Student: The target is an SH3b domain-containing protein from Aurantimonadaceae: MIRSLILCAATLAALATPATAAEVCGLDPNGDNYLAVREGPGSRFPELTRLGPSTYVDIIDVNASSTWFRVVAEGEPTGWVSARYTCR

The starting binder is a nanobody: QVQLVESGGGLVQAGGSLRLSCAASGFSISNRAVGWYRQAPGKQRELVAAIARFDITGYADFVEGRFTISRGNAKNTVYLQMNSLSVEDTAVYYCATIDLGSPDDEYAYWGQGTQVTVSS

A model of the two together, with the target as the first chain:
Amino acid sequence: MIRSLILCAATLAALATPATAAEVCGLDPNGDNYLAVREGPGSRFPELTRLGPSTYVDIIDVNASSTWFRVVAEGEPTGWVSARYTCR
Amino acid sequence: QVQLVESGGGLVQAGGSLRLSCAASGFSISNRAVGWYRQAPGKQRELVAAIARFDITGYADFVEGRFTISRGNAKNTVYLQMNSLSVEDTAVYYCATIDLGSPDDEYAYWGQGTQVTVSS
């Protein structure tokens, strides 16, 4: 029982998605000069926070259609952003 | 303007492999989401694989390990390498890309499709 749980913990580490560093880019400075971070992958999901231009993010997940990224930014809630506003 | 043309389909024996190509014209594929979808007779069109910015890839659960999506930027082409094919993979395969004018990055530009037929 306990030995099997240890093996399961090791396999959980193998399931981690590799992070990719990026920054917020391509925003319209004359319009919405921010990138919304949302609860889910789509504009219909509630907004959690807003990121300004050049904000550093780590991409930790992607939706099935590869149009939204789940990101981590220092001091911000983790959530989903439109992938087209990310640059490396 | 924006056009996608699939090629590489055909008849293949079960257990075999095919490589599909999605050649793009009128835009660059280098930083744009491109997906492969399929539709079997009498079924709904379903996502197979997609490639995002930074070549981050996603796959449908049924693919698990058998297919690989990739991007050839010099040829403005996205590929789907399909291995270990079974009769259940028989479908018309479409490539698609997002409409950058859409607020939700919806897949709006579709190719004409290429038939893949897997015989037992």

Numbering runs sequentially along each chain, with no antibody scheme. How does the binder sit?

Tutor: Every structure and binding effect here comes from computation, not measurement. In CDR2, Phe54 lies against target Ala22, Ile59, Phe69 and Thr86 through Arg88, while the binder's Ala52, Arg53 and Ile56 also meet target Phe69. Binder Leu47, Ala50 and Tyr107 line the target's Ala64 to Thr67 loop. In CDR3, Asp104 hydrogen-bonds to target Ser43, and Asp105 forms a salt bridge with target Arg84.

Student: Up, down or flat: how does Phe54Met affect binding?

Tutor: Sharply down, in the prediction. Phenylalanine spreads a rigid ring across several stretches of the target. Methionine is hydrophobic but slim and flexible, probably a poor substitute, and the variant has no reliable pose.

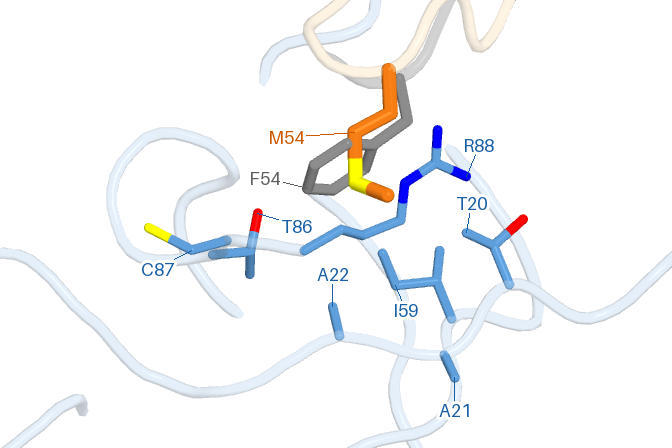
Phe54Met near target Ala22, Ile59 and Cys87, with the old side chain gray, the new one orange and target residues blue. The close-ups each come from a single predicted structure, whose polar contacts are dashed; the discussion ignores those that don't recur across predictions.

Student: After Phe54Leu/Tyr107Lys, how well does the nanobody bind?

Tutor: Probably far less well. Two rings go, including the tyrosine that bonds to target Ser65's backbone. Without a dependable placement, the two changes cannot be weighed separately.

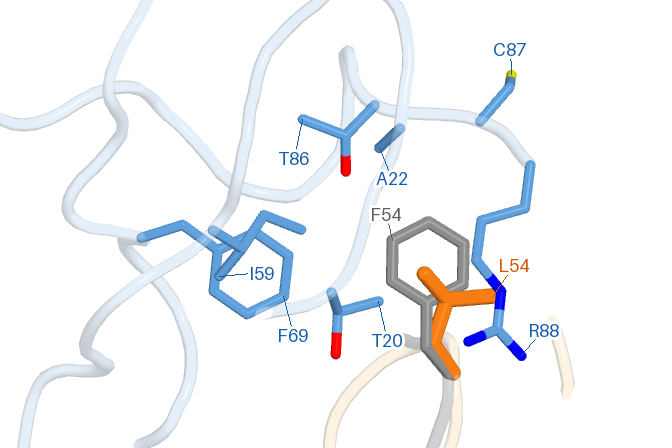
Phe54Leu on the earlier pose, near target Ile59, Phe69 and Cys87.

Student: Does Ile51Asn/Arg53Lys/Tyr107Lys bind more tightly than the best design so far?

Tutor: No, predicted binding is weaker, and the pose is uncertain. Binder Ile51 only grazes target Ser66, but Arg53 bonds to the backbone of target Ala83 and Arg84. Lysine may not reproduce those bonds, though any of the three changes could contribute.

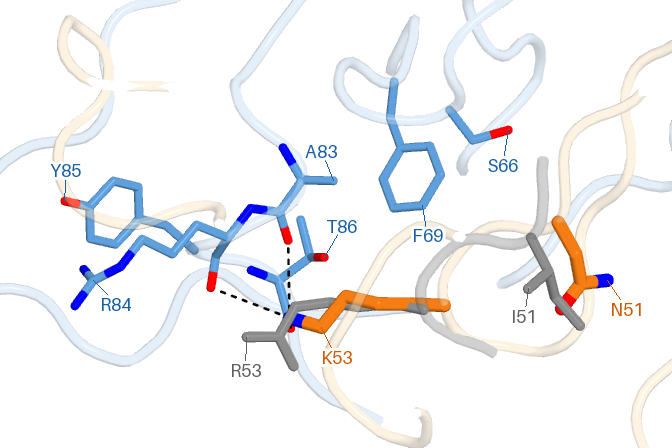
Arg53Lys and Ile51Asn with target Ser66, Phe69, Ala83 and Arg84.

Student: Is binding up, down or flat with Asp105Glu/Tyr107Arg?

Tutor: Predicted to be far down, with no settled pose. Binder Asp105 engages target Ser82 and Arg84 together. Glutamate keeps the charge but may overreach, and the new arginine may sit badly where tyrosine meets target Thr67.

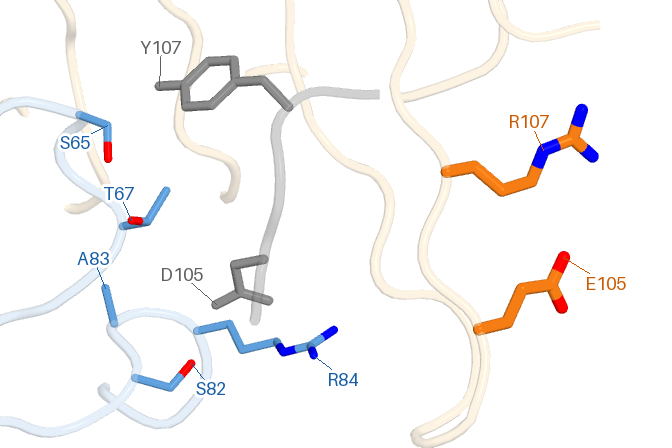
Asp105Glu/Tyr107Arg on the earlier pose, near target Thr67, Ser82 and Arg84.

Student: How well does it bind after Asp104Phe?

Tutor: Much less well, by prediction. A phenyl ring cannot replace aspartate's hydrogen bonds to target Ser43, which may be why no convincing complex emerges.

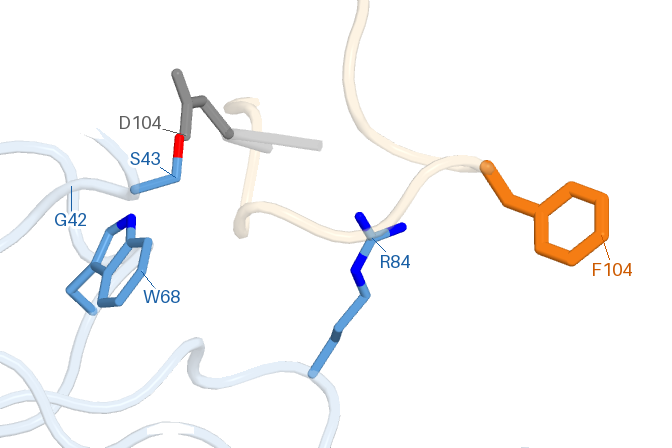
Asp104Phe on the earlier pose, near target Ser43 and Trp68.

Student: Does Ala33Thr bind more tightly than the starting design?

Tutor: Yes, it is predicted to. In CDR1, alanine hardly reaches target Ser66 and Thr67. Threonine rests against that serine and bonds to its backbone, apparently outweighing the contact binder Tyr107 loses with target Thr67. Ala33Thr is carried forward.

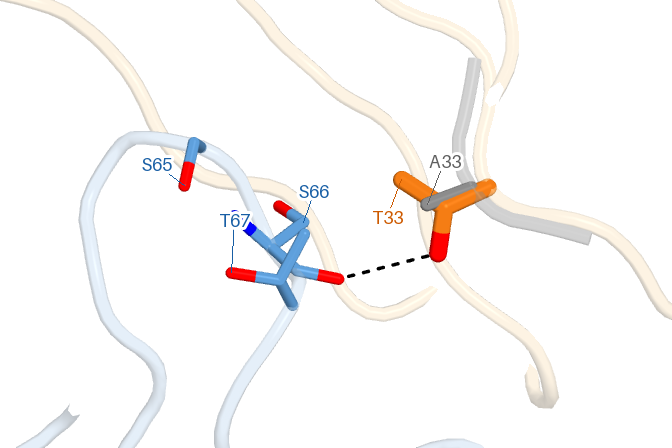
Ala33Thr beside target Ser65, Ser66 and Thr67.

Student: Up, down or flat for Phe54Ala/Asp104Arg?

Tutor: Steeply down, as computed, with no trustworthy pose. Alanine removes the ring that covers target Ile59 and Phe69, while arginine puts a long cation where a short acid meets target Ser43. Either could be costly.

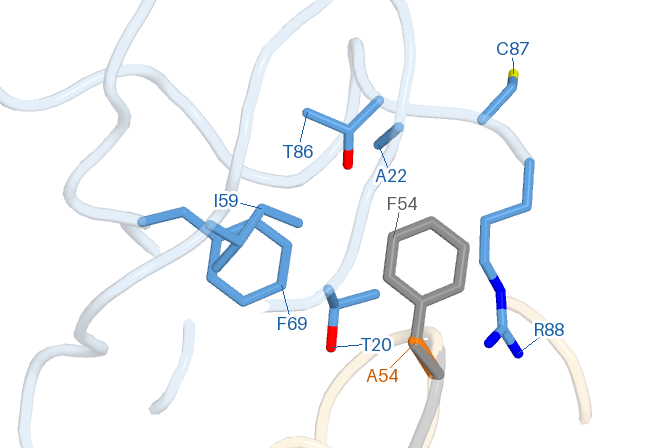
Phe54Ala on the earlier pose, near target Ala22, Ile59 and Phe69.

Student: After Asp105Gln, how well does it bind?

Tutor: Probably less well than before. Glutamine still touches target Thr67 and Arg84 and bonds to target Ser82, even adding backbone hydrogen bonds. The salt bridge is gone, however, suggesting that the negative charge itself matters.

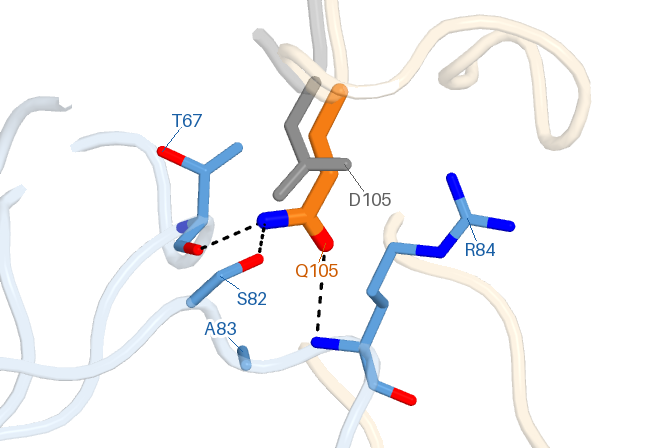
Asp105Gln with target Thr67, Ser82 and Arg84.

Student: Does Thr33His bind more tightly than the best design so far?

Tutor: No, modelled binding is far weaker. Threonine fits closely against target Ser66, and histidine's ring may be too large there, although the pose is too doubtful to establish a clash.

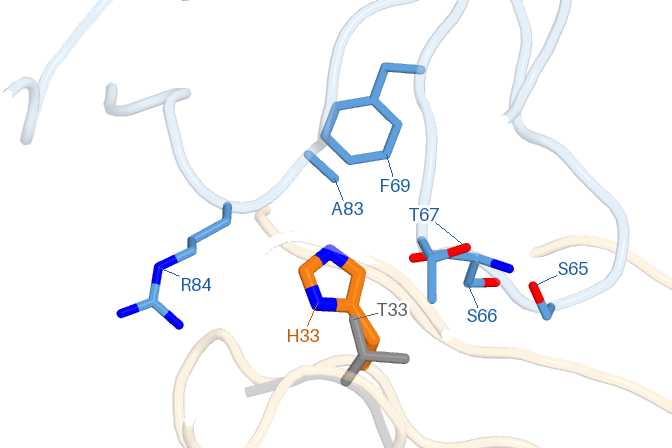
Thr33His with target Ser65, Ser66 and Thr67.

Student: Does Phe54Glu/Asp99Gln send binding up, down or leave it flat?

Tutor: Far down, in the prediction, without a reliable placement. Glutamate brings charge to a largely hydrophobic patch, a plausible penalty. Binder Asp99 only brushes target Arg84, but its share is unknown.

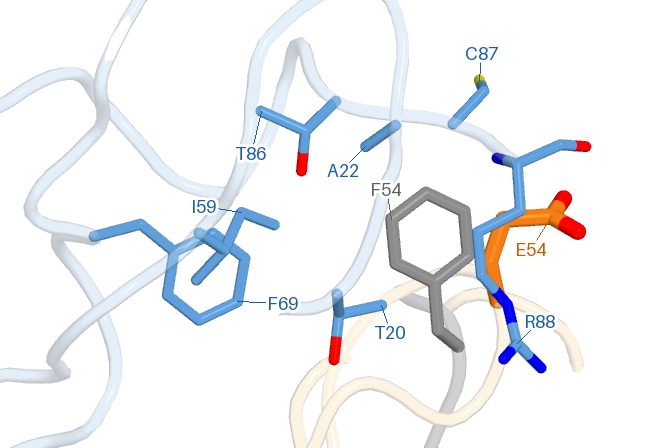
Phe54Glu with target Ile59, Phe69 and Arg88.

Student: How does binding fare after Thr33Asp/Arg53Trp/Tyr59Phe?

Tutor: It is expected to be much weaker. Aspartate puts charge beside target Ser66, and bulky tryptophan replaces an arginine bonded to the backbone of target Arg84 and Thr86. Binder Tyr59 scarcely meets target Ala64. No clear pose emerges to separate these effects.

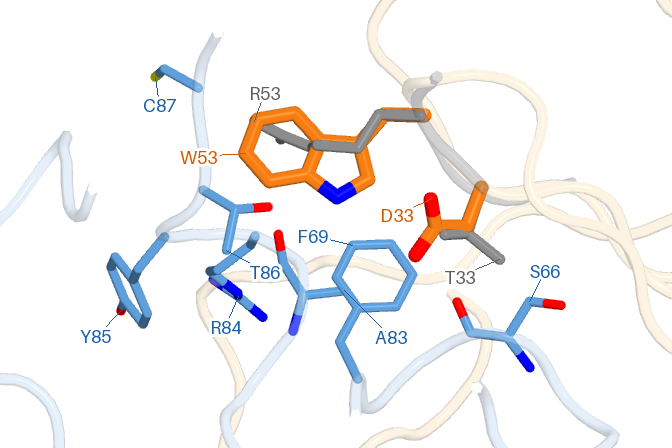
Arg53Trp and Thr33Asp on the earlier pose, near target Ser66, Phe69 and Arg84.

Student: Is Gly58Ala/Asp104Glu tighter than the best design so far?

Tutor: No, predicted binding is essentially unchanged. Glutamate keeps the bond to target Ser43, while alanine trades glycine's backbone bond with target Ser66 for contact with target Ala64. Binder Tyr107 gains contact with target Ser65 as binder Leu47 loses it, and binder Ala50 and Asp105 each lose a hydrogen bond. Neither change is kept.

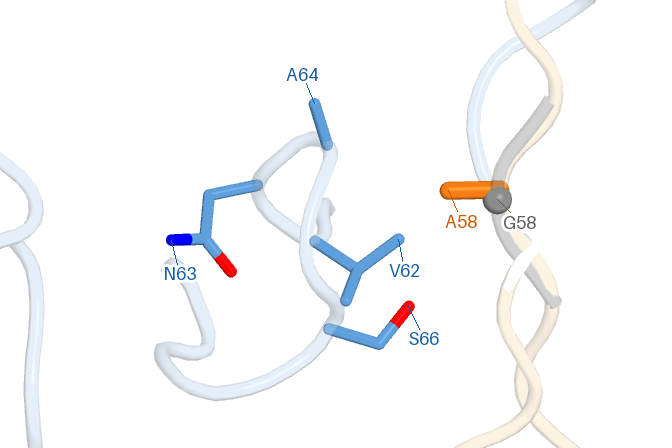
Gly58Ala near target Ala64 and Ser66, with the old binder laid onto the new pose.

Student: Up, down or flat with Phe54Tyr/Ile98Ser/Asp105Tyr?

Tutor: Heavily down, as modelled, and the pose is unresolved. The acid that pairs with target Arg84 disappears, the ring at binder position 54 gains a hydroxyl, and a marginal neighbour of target Thr67 shrinks to serine. This step cannot tell us whether Phe54Tyr alone is tolerated.

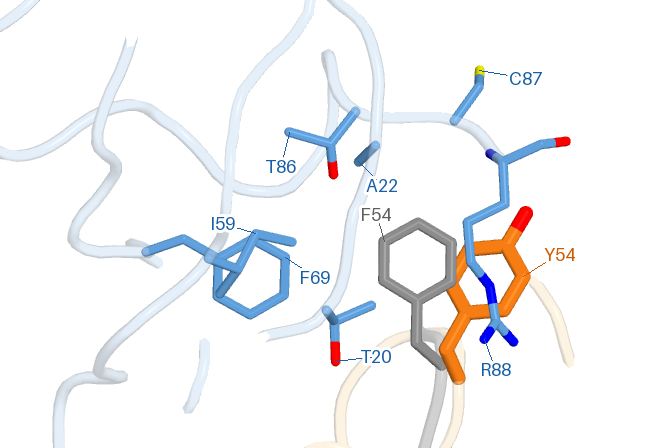
Phe54Tyr on the earlier pose, near target Ala22, Ile59 and Cys87.

Student: After Arg53Gln/Ile56Trp/Ser102Glu, how well does it bind?

Tutor: Better than before, the prediction says. Tryptophan keeps isoleucine's contacts, extends along the target strand to Ile60 and Asp61, and bonds to target Thr20. Glutamine stays against target Phe69 and bonds to target Ala83 and Thr86. Glutamate retains serine's backbone bond to target Arg84, against which binder Leu100 now also rests. All three are carried forward, with no separate credit from this step.

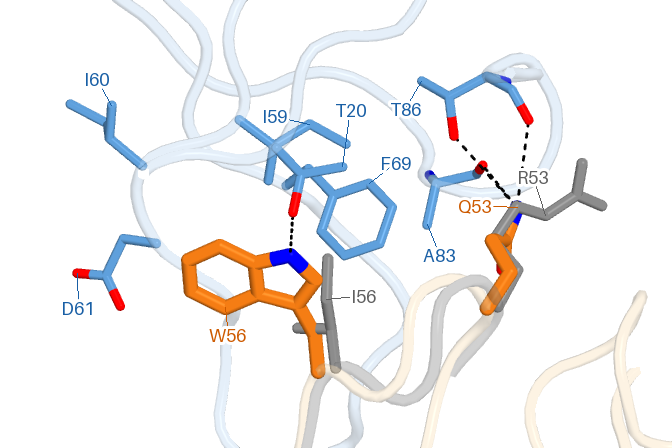
Ile56Trp and Arg53Gln with target Thr20, Ile60, Asp61, Phe69 and Thr86.

Student: Does Trp56Ile bind more tightly than that design?

Tutor: No, computed binding is weaker. Isoleucine still meets target Ile59, Val62 and Phe69, but misses target Ile60, Asp61 and Thr20. This isolates tryptophan's contribution, which probably comes from its broad ring and hydrogen-bonding nitrogen. Trp56 stays.

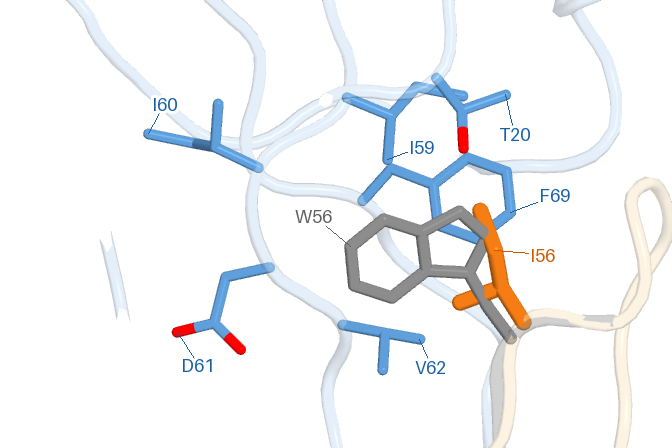
Trp56Ile with target Thr20, Ile59 through Val62, and Phe69.

Student: Up, down or flat: what does Thr57Ala/Tyr107Phe do?

Tutor: Up, by prediction. Phenylalanine gives up the bond to target Ser65's backbone and instead lies against target Ser65 and Thr67. Binder position 57 stays peripheral, and binder Ala50 loses some contact with target Ser66. Ring packing may explain the gain, but the changes come together, and both are kept.

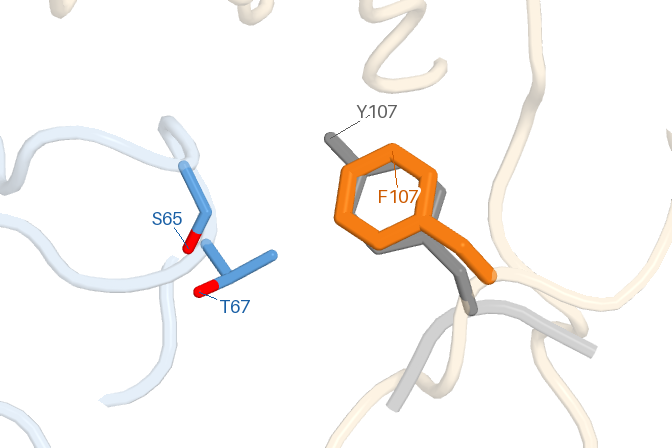
Tyr107Phe beside target Ser65 and Thr67.

Student: How well does it bind after Phe54Pro?

Tutor: Probably far less well, and it has no credible pose. Proline cannot span the target surface that phenylalanine covers, and its constrained backbone may also distort CDR2.

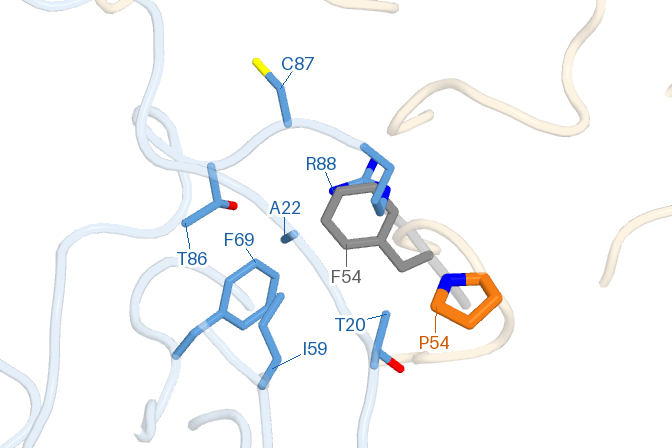
Phe54Pro on the earlier pose, near target Ile59, Phe69 and Cys87.

Student: Does Gln53Ile bind more tightly than the best design so far?

Tutor: No, predicted binding is far weaker. Isoleucine still touches target Phe69 but loses the bonds to target Ala83 and Thr86. The binder shifts, its Asp104 losing the bond to target Ser43 and its Asp105 the salt bridge. Glutamine's hydrogen bonds may therefore help align the wider interface.

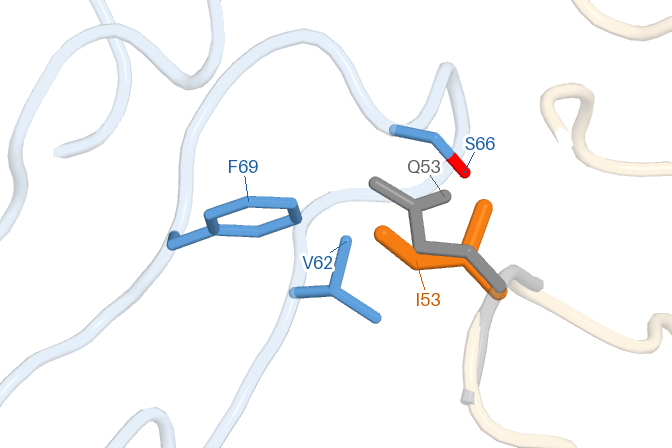
Gln53Ile near target Val62, Ser66 and Phe69, with the old binder laid onto the new pose.

Student: Up, down or flat for Ala50Leu/Gln53Leu/Gly101Gln?

Tutor: A long way down, as computed. Leucine removes the polar side chain at binder position 53, while larger residues replace an alanine against target Ser65 and a glycine skirting target Arg84. Lost bonds or crowding could be responsible, but the pose is too uncertain to say.

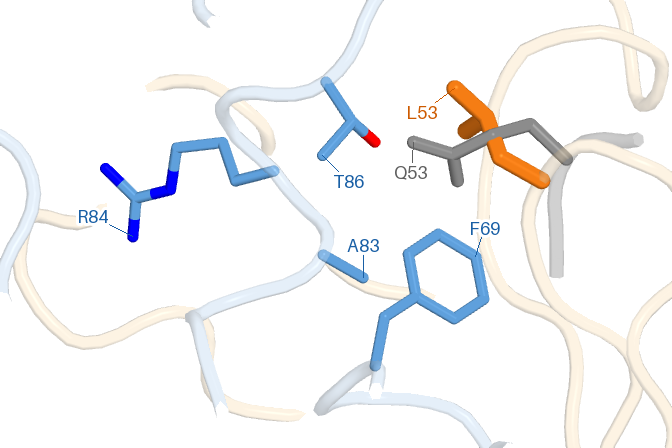
Gln53Leu on the earlier pose, near target Phe69, Ala83 and Thr86.

Student: Which design comes out best overall?

Tutor: The one carrying Ala33Thr/Arg53Gln/Ile56Trp/Thr57Ala/Ser102Glu/Tyr107Phe: QVQLVESGGGLVQAGGSLRLSCAASGFSISNRTVGWYRQAPGKQRELVAAIAQFDWAGYADFVEGRFTISRGNAKNTVYLQMNSLSVEDTAVYYCATIDLGEPDDEFAYWGQGTQVTVSS

It is predicted to bind far better than the start, with moderate confidence in the modelled interface.

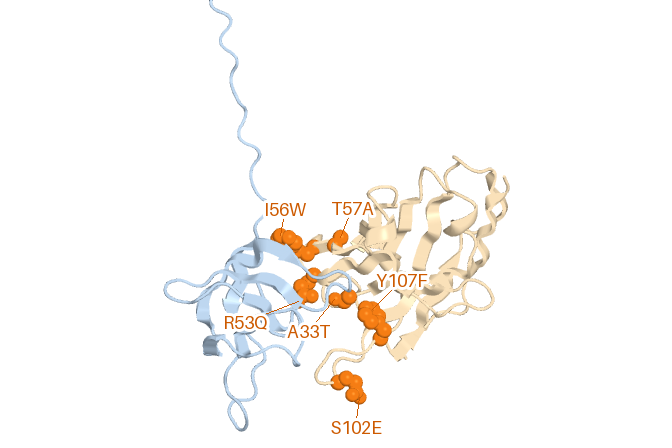
The whole final complex, target pale blue and binder pale orange, with side chains that differ from the start as orange spheres.

Student: What does this target want from a binder?

Tutor: The predictions favor two aromatics in CDR2, Phe54 and Trp56, over the strand surface around target Ile59 and Phe69. Beside them, they favor a hydrogen-bonding side chain such as Gln53, reaching target Ala83 and Thr86.

In CDR3, they favor Asp105's negative charge against target Arg84, and an acid at position 104 to bond with target Ser43. Along the target's Ser65 to Thr67 loop, small, polar Thr33 suits the binder, and its Phe107 fits too, though that gain is shared with Thr57Ala.

They argue against replacing the binder's Phe54, putting hydrophobic side chains at its positions 53 or 104, neutralizing its Asp105, or placing a ring as large as histidine's at its position 33.